A site made of helices beside β-strands poses a mixed chemical problem. Its nonpolar side chains offer surface to bury, while its charged groups and exposed backbone need new partners for any water they give up. Here the site belongs to a bacterial PqqD family protein, and the binder is a nanobody of 122 residues.

Target sequence: MKENYIIKNNRIISRLIDGKMVILNSEGKTLYILNEIGTKIWELCDGSNRIKDIVSKLCHEYDIEKDIAKKDVLDFVNQLLQADLLFVSKDSGQE

Starting nanobody: QVQLQESGGGLVQAGGSLRLSCAVSGSIDGIYLYGWYRQAPGKQREFVASIISDESIDYRDSVKGRFTISRDNAKNTVYLQMNSLKPEDTAVYYCNAIVGPGSSYWLEILYWGQGTQVTVSS

Predicted complex (target, then binder):
């Protein structure tokens, strides 16, 4: 079973403001404002990381229990996938 | 998901009154702030009023004393009572809601309604 890479939707406008990523959905009607950890996850969704890679990097930087981090990263990424801010790719770096 | 639907706009003479309503539905438990904004043609969207769940209320200076924001939690509705209307109050009025702080999520979500037109004739 291949694990998918996580990549930003290239039609999405995002801007870092005061350490928080501000993201406007493709329809221009919903703003997503990410806190520090959410911003780091968003930045890691560059086509080079799978969910497990993101979890590993967060657990390295933060003192977070791995099973909790895995659940919370999955929930967060699924929210952004459902909002069409992210999509998955079988191959790294390709859009 | 949070849905916002504004109503109550229309045409009114200067000095008149309107009450805007914002019907709120969906996953509303995480909302901590409601606001009203307006946008006149060729101008930037500007803040009008906001209300937080602890009844912290803010107004734009030019509407203070004329406009009142309120909420009815039983009806999941936010109101903007607009009195002593002036031609410069003419705009599309938008309701918004902010979902965030106090949830287990790493994000805050700002939702907008589609807007309701207010036209004040002189």
């Amino acid at each position: 079973m291949k694990e998918n890479y996580i990549i930003k939707n290239n039609r999405i406008i995002s801007r870092l403001i005061d350490g928080k990523m501000v993201i406007l959905n493709s329809e221009g009607k919903t703003l997503y404002i990410l806190n520090e950890i959410g911003t780091k996850i968003w930045e890691l969704c560059d086509g080079s990381n799978r969910i497990k890679d993101i979890v590993s990097k967060l657990c390295h930087e933060y003192d977070i229990e791995k099973d909790i981090a895995k659940k919370d990263v999955l929930d967060f990424v699924n929210q952004l996938l459902q909002a069409d801010l992210l999509f998955v790719s079988k191959d790294s770096g390709q859009e | 998901q949070v849905q916002l639907q504004e109503s109550g706009g229309g045409l009114v003479q200067a000095g008149g009154s309107l009450r805007l309503s914002c019907a709120v539905s969906g996953s509303i438990d995480g909302i901590y702030l409601y606001g009203w904004y307006r946008q006149a043609p060729g101008k930037q969207r500007e803040f009008v009023a906001s209300i937080i769940s602890d009844e912290s209320i803010d107004y734009r200076d030019s509407v203070k004393g004329r406009f009142t924001i309120s909420r009815d939690n039983a009806k999941n509705t936010v109101y903007l009572q607009m009195n002593s209307l002036k031609p410069e109050d003419t705009a599309v009025y938008y309701c918004n809601a902010i979902v965030g702080p106090g949830s287990s999520y790493w994000l805050e979500i700002l939702y907008w309604g589609q807007g309701t037109q207010v036209t004040v004739s002189s």

All structures and binding changes are computed, not measured, and reflect how a predictive model rates each variant's interface. Residues are numbered sequentially along each chain, not by an antibody scheme. Each trial edits the incumbent, the best design so far, and is compared with it.

## Trial 1: Phenylalanine at 109

The edit p.Ile109Phe puts an aromatic ring into CDR3, the binder's third complementarity-determining region. The starting design has no reliable pose, so the partners of Ile109 are unknown. The variant is a poorer predicted binder. It also lacks a reliable pose, leaving no contacts to explain the result.

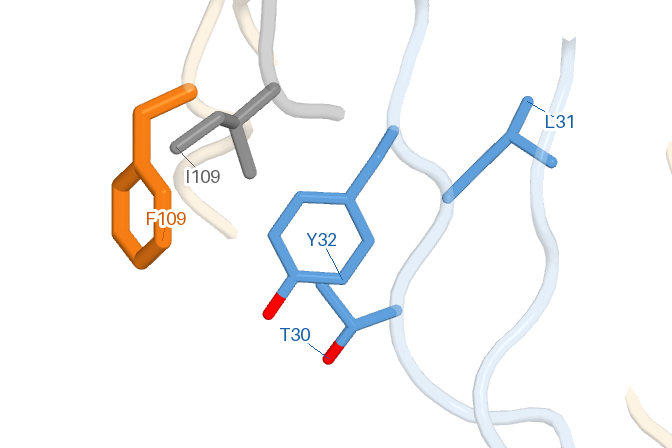
Close-up of p.Ile109Phe with target Thr30, Leu31 and Tyr32, the old side chain in gray, the new one in orange and target residues in blue. The close-ups each come from a single predicted structure, whose polar contacts are dashed; some don't hold up in repeat predictions, and the text doesn't count them.

## Trial 2: Leucine at 109

With p.Ile109Leu, the same unplaced side chain keeps its size but moves its branch point. This variant scores below the starting design, which remains the incumbent. Its placement is uncertain too, so the cause is unknown.

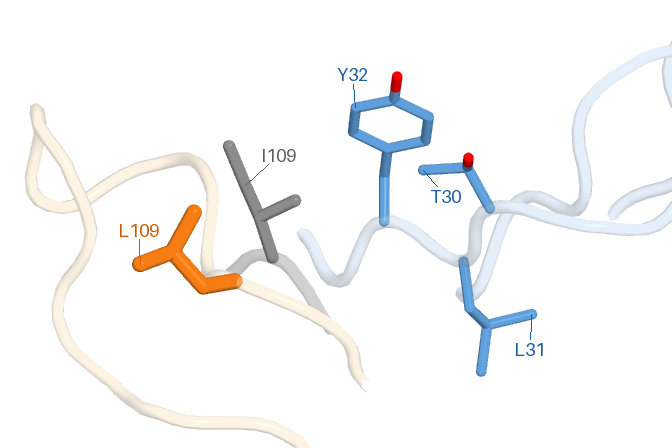
The edit p.Ile109Leu with target Thr30, Leu31 and Tyr32.

## Trial 3: Isoleucine at 106

In p.Trp106Ile, a bulky CDR3 indole with no assignable contacts gives way to a compact aliphatic group. The result is a far better predicted binder and becomes the incumbent. A well-defined pose emerges, with binder Ile106 against Phe76 and Gln79 of a target helix. Isoleucine probably supplies nonpolar surface in a space too tight for tryptophan.

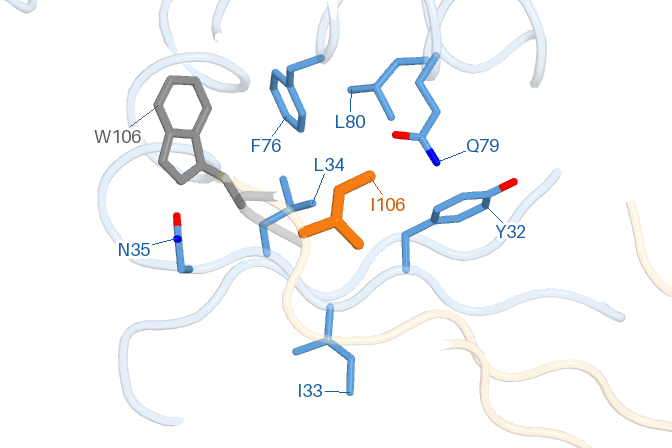
The edit p.Trp106Ile amid target residues including Leu34, Phe76 and Gln79.

## Trial 4: Aspartate at 105

The edit p.Tyr105Asp replaces a binder residue that nestles among target Ile37, Gly38, Ile41, Asp72, Val73 and Phe76, its backbone hydrogen-bonded to that of target Asn35. The change is expected to reduce affinity sharply. No dependable pose remains, plausibly because a short carboxylate cannot fill this largely nonpolar pocket and would face the like charge of Asp72.

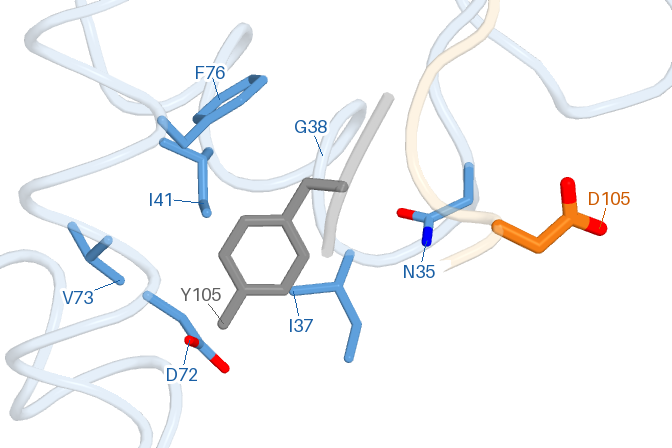
The p.Tyr105Asp variant laid onto the incumbent's pose, with target Ile37, Ile41, Asp72 and Phe76.

## Trial 5: Glutamate at 103

Binder Ser103 only grazes target Phe76 and Gln79, and p.Ser103Glu gives it greater reach and a negative charge. The variant scores far below the incumbent and can no longer be placed with confidence. Light contact evidently need not mean freedom to vary, although size and charge cannot be separated here.

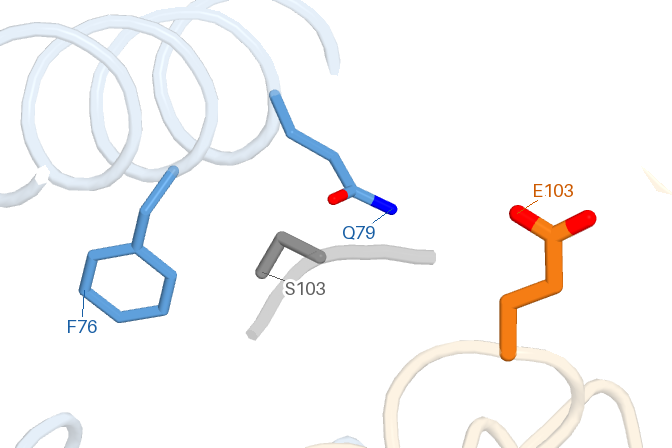
The p.Ser103Glu variant overlaid on the incumbent's pose, with target Phe76 and Gln79.

## Trial 6: Proline at 105

The edit p.Tyr105Pro puts a rigid residue where tyrosine lies between the target helices and pairs with the backbone of target Asn35. This is a much poorer predicted binder, with no settled pose. Proline has neither the aromatic ring nor a backbone NH, so both packing and hydrogen bonding may suffer.

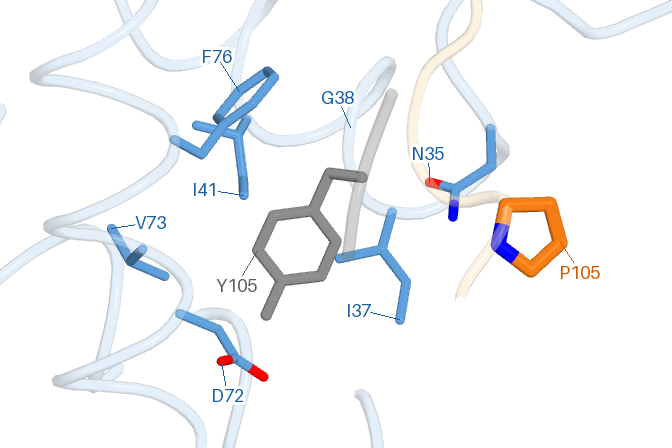
The p.Tyr105Pro variant on the incumbent's pose, with target Asn35, Ile37, Ile41 and Phe76.

## Trial 7: Leucine at 109 in a new background

The edit p.Ile109Leu returns, now in a design where Ile109 rests against Tyr32 on a target strand. The variant scores below the incumbent. Leucine still meets Tyr32, and binder Ile106 gains contact with target Leu34, so the contacts do not explain the decline. Isoleucine's β-branching may better suit an extended backbone, which would also fit trials 1 and 2.

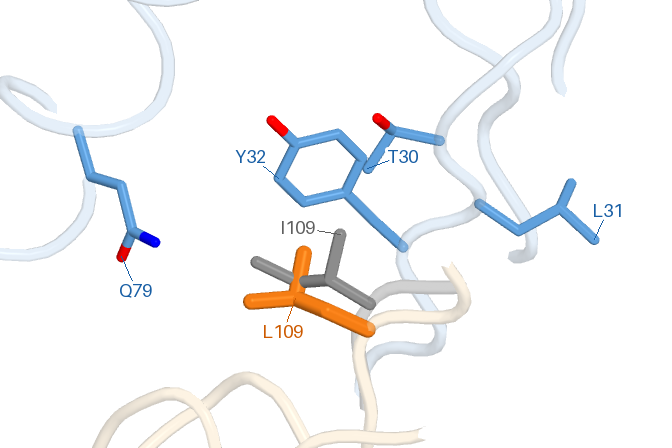
The edit p.Ile109Leu with target Thr30, Leu31, Tyr32 and Gln79.

## Trial 8: Threonines at 102 and 104

This trial combines p.Gly102Thr + p.Ser104Thr. Binder Gly102 just brushes target Gln79, while Ser104 makes a backbone hydrogen bond to target Asn35 and both touches and hydrogen-bonds to target Asp72. Together the edits are expected to enhance affinity, and both join Ile106 in the incumbent.

Thr104 keeps the serine's interactions, and Thr102 adds backbone and side-chain hydrogen bonding to Gln79. The new bonds may account for the gain, as may a stiffer loop, but neither edit is tested alone.

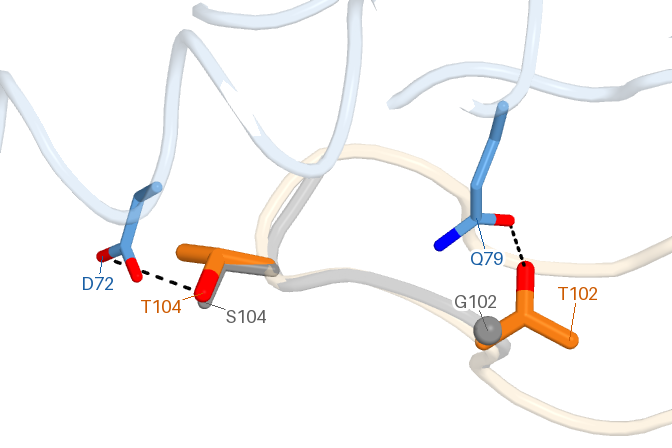
The edits p.Gly102Thr + p.Ser104Thr with target Asp72 and Gln79.

## Trial 9: Glutamine at 106

In the new incumbent, binder Ile106 lies against target Leu34 and Phe76, and p.Ile106Gln introduces a polar amide there. Predicted affinity falls steeply. Gln106 retains the Leu34 contact but loses Phe76, suggesting that it takes a nonpolar side chain to bridge the target's strand and helix.

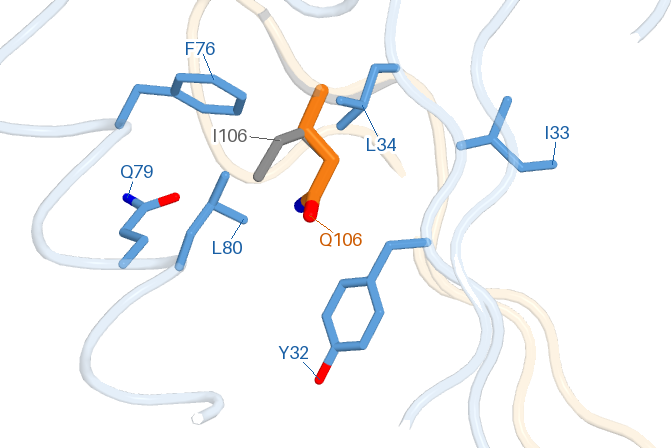
The edit p.Ile106Gln among target residues including Leu34, Phe76 and Leu80.

## Trial 10: Serine at 102

The edit p.Thr102Ser removes a methyl group from the binder residue that hydrogen-bonds to target Gln79. The variant scores about level with the incumbent, which keeps Thr102. Serine preserves the side-chain bond but not the backbone one, so neither that backbone bond nor the methyl seems essential.

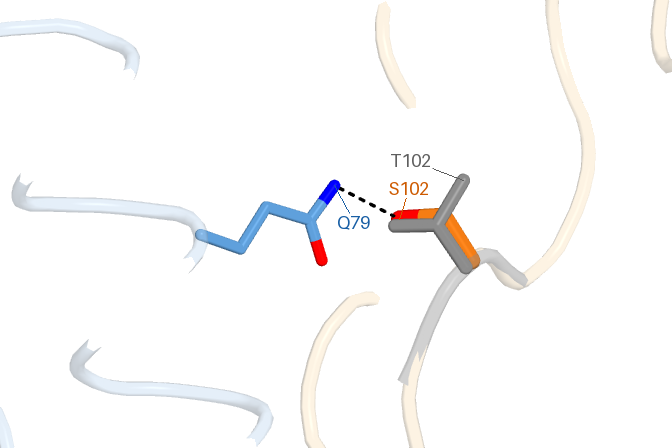
The edit p.Thr102Ser beside target Gln79.

## Trial 11: Arginine at 30, phenylalanine at 106

The pair p.Gly30Arg + p.Ile106Phe alters a binder CDR1 glycine with no persistent target contact, along with the isoleucine touching target Leu34 and Phe76. A much poorer predicted binder results, and its pose is uncertain. Crowding by the ring is plausible, but this trial alone cannot assign the loss to either edit.

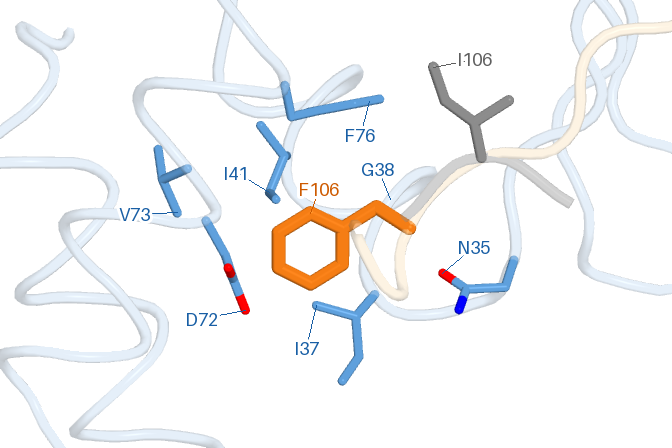
The p.Ile106Phe edit of this pair, with target Asn35, Ile37, Asp72 and Phe76.

## Trial 12: Serine at 108

Binder Glu108 pairs with target Ile33 backbone to backbone, and p.Glu108Ser shortens and neutralizes its side chain. The edit is expected to reduce affinity greatly. The backbone bond survives, but binder framework residue Trp112 no longer lies against target Lys29. Glutamate may help align this segment or attract nearby target lysines, though the contacts establish neither role.

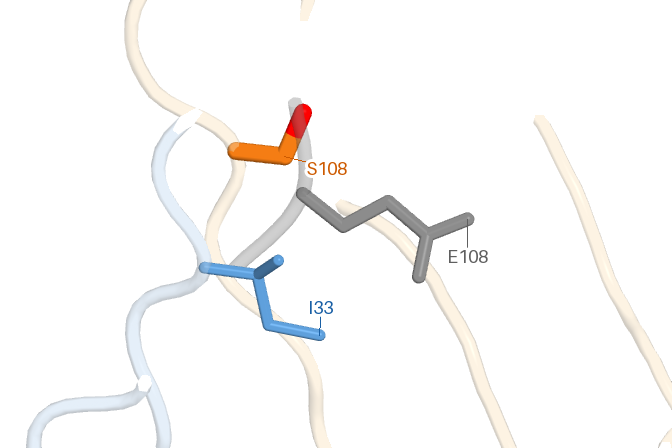
The edit p.Glu108Ser beside target Ile33.

## Trial 13: Phenylalanine alone at 106

Here p.Ile106Phe is made by itself, at the contact with target Leu34 and Phe76. The variant scores far below the incumbent and has no reliable pose, so this edit suffices for a loss like that in trial 11. Since tryptophan also fares poorly, the position appears to select for compact shape as well as hydrophobicity.

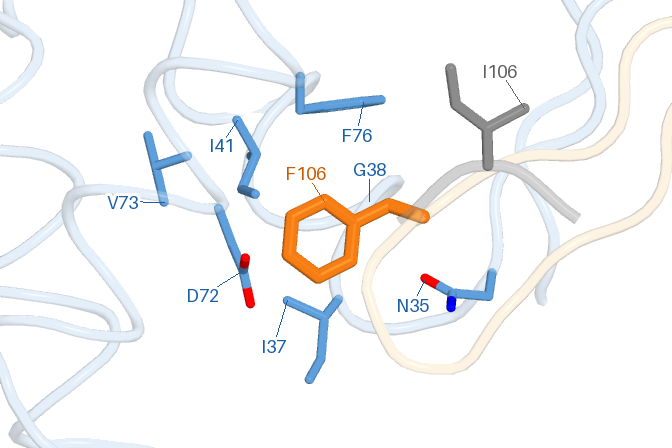
The single edit p.Ile106Phe with target Asn35, Ile37, Asp72 and Phe76.

## Trial 14: Serine at 105

The edit p.Tyr105Ser keeps a hydroxyl but removes the ring lodged among target Ile37, Ile41, Val73 and Phe76. It yields a far poorer predicted binder with no defined placement. A hydroxyl so close to the backbone presumably cannot make up for the ring's buried surface.

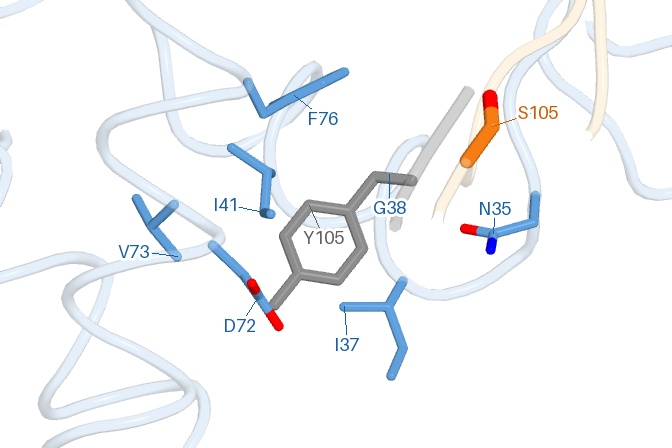
The p.Tyr105Ser variant laid onto the incumbent's pose, with target Ile37, Ile41, Val73 and Phe76.

## Trial 15: Aspartate at 105 in a new background

The edit p.Tyr105Asp is repeated with binder Thr102 and Thr104 present, the tyrosine's pocket and its bond to target Asn35 being unchanged. Again the variant scores far below the incumbent and cannot be placed reliably. The added hydrogen bonding nearby apparently cannot compensate for an emptied pocket.

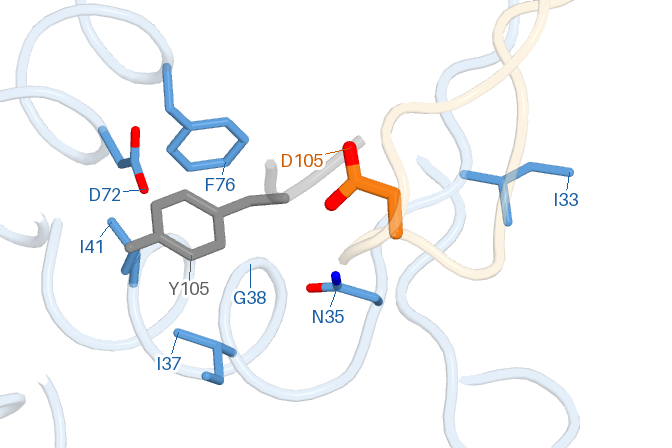
The p.Tyr105Asp variant on the incumbent's pose, with target Asn35, Ile37, Asp72 and Phe76.

## Trial 16: Glutamate at 103 in a new background

Binder Ser103 now lightly touches target Asp75 as well as Phe76 and Gln79, and p.Ser103Glu is tried again. A large reduction in affinity is predicted. Glu103 settles against Gln79, but binder Thr102 loses its hydrogen bonds to that residue, and binder Thr104 loses its bond to target Asp72. The longer side chain probably displaces the loop, perhaps aided by repulsion from Asp75.

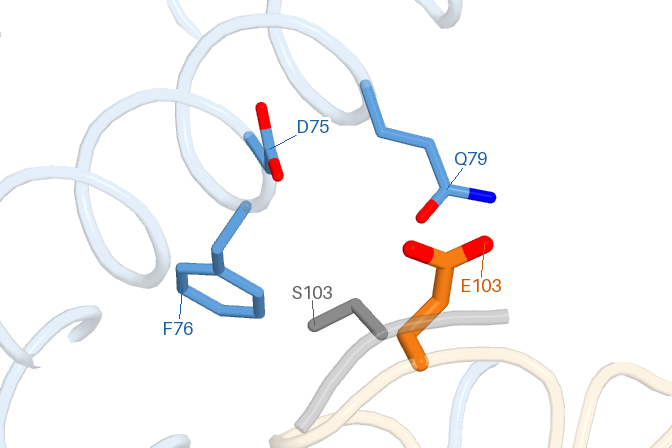
The edit p.Ser103Glu with target Asp75, Phe76 and Gln79.

## Trial 17: Phenylalanine at 103

With p.Ser103Phe, an uncharged ring replaces the serine that skims target Asp75, Phe76 and Gln79. The variant is a much poorer predicted binder and lacks a dependable pose. Because charged and neutral replacements both score poorly, excess bulk is the simplest shared explanation.

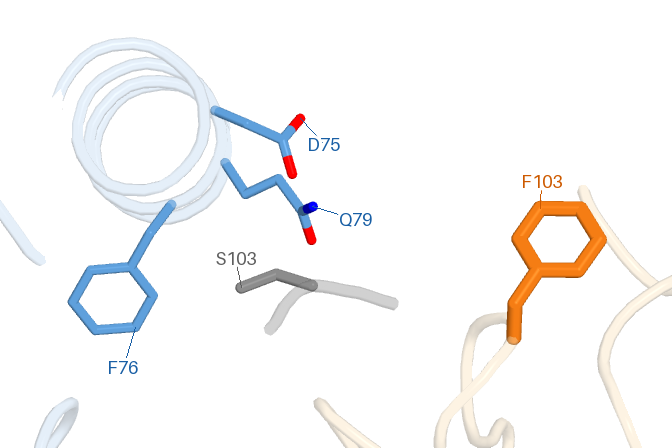
The p.Ser103Phe variant overlaid on the incumbent's pose, with target Asp75, Phe76 and Gln79.

## What the predictions favor

The best design overall is the incumbent from trial 8, carrying p.Gly102Thr + p.Ser104Thr + p.Trp106Ile. It is a far better predicted binder than the start, and its interface is modelled with confidence.

Final nanobody: QVQLQESGGGLVQAGGSLRLSCAVSGSIDGIYLYGWYRQAPGKQREFVASIISDESIDYRDSVKGRFTISRDNAKNTVYLQMNSLKPEDTAVYYCNAIVGPTSTYILEILYWGQGTQVTVSS

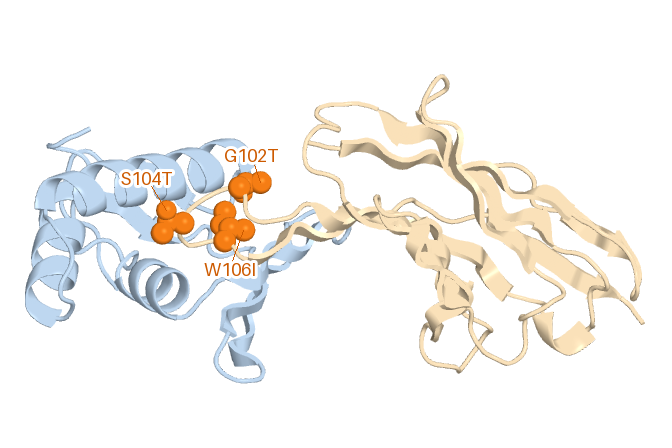
The whole final complex, with the target in pale blue, the binder in pale orange and side chains that differ from the start as orange spheres.

The predictions favor a binder whose CDR3 runs along the target's strand edge and reaches onto its helices. Binder Tyr105 pairs with the backbone of target Asn35, binder Leu107 and Glu108 with target Ile33, binder Leu110 with target Leu31, and framework Trp112 with target Lys29. Binder Tyr111 and Gln114 add packing against target Thr30 and Lys29, respectively.

Among the binder side chains tested, the models prefer tyrosine at 105 to fill the pocket between the helices, and compact, nonpolar isoleucine at 106 to span target Leu34 and Phe76. They also favor small hydroxyl residues at 102 and 104 facing target Gln79 and Asp72, serine at 103, glutamate at 108 and isoleucine at 109. The changes to avoid, by these predictions, are bulk at 103, loss of the aromatic ring at 105, aromatic or polar groups at 106, serine at 108, and leucine or phenylalanine at 109.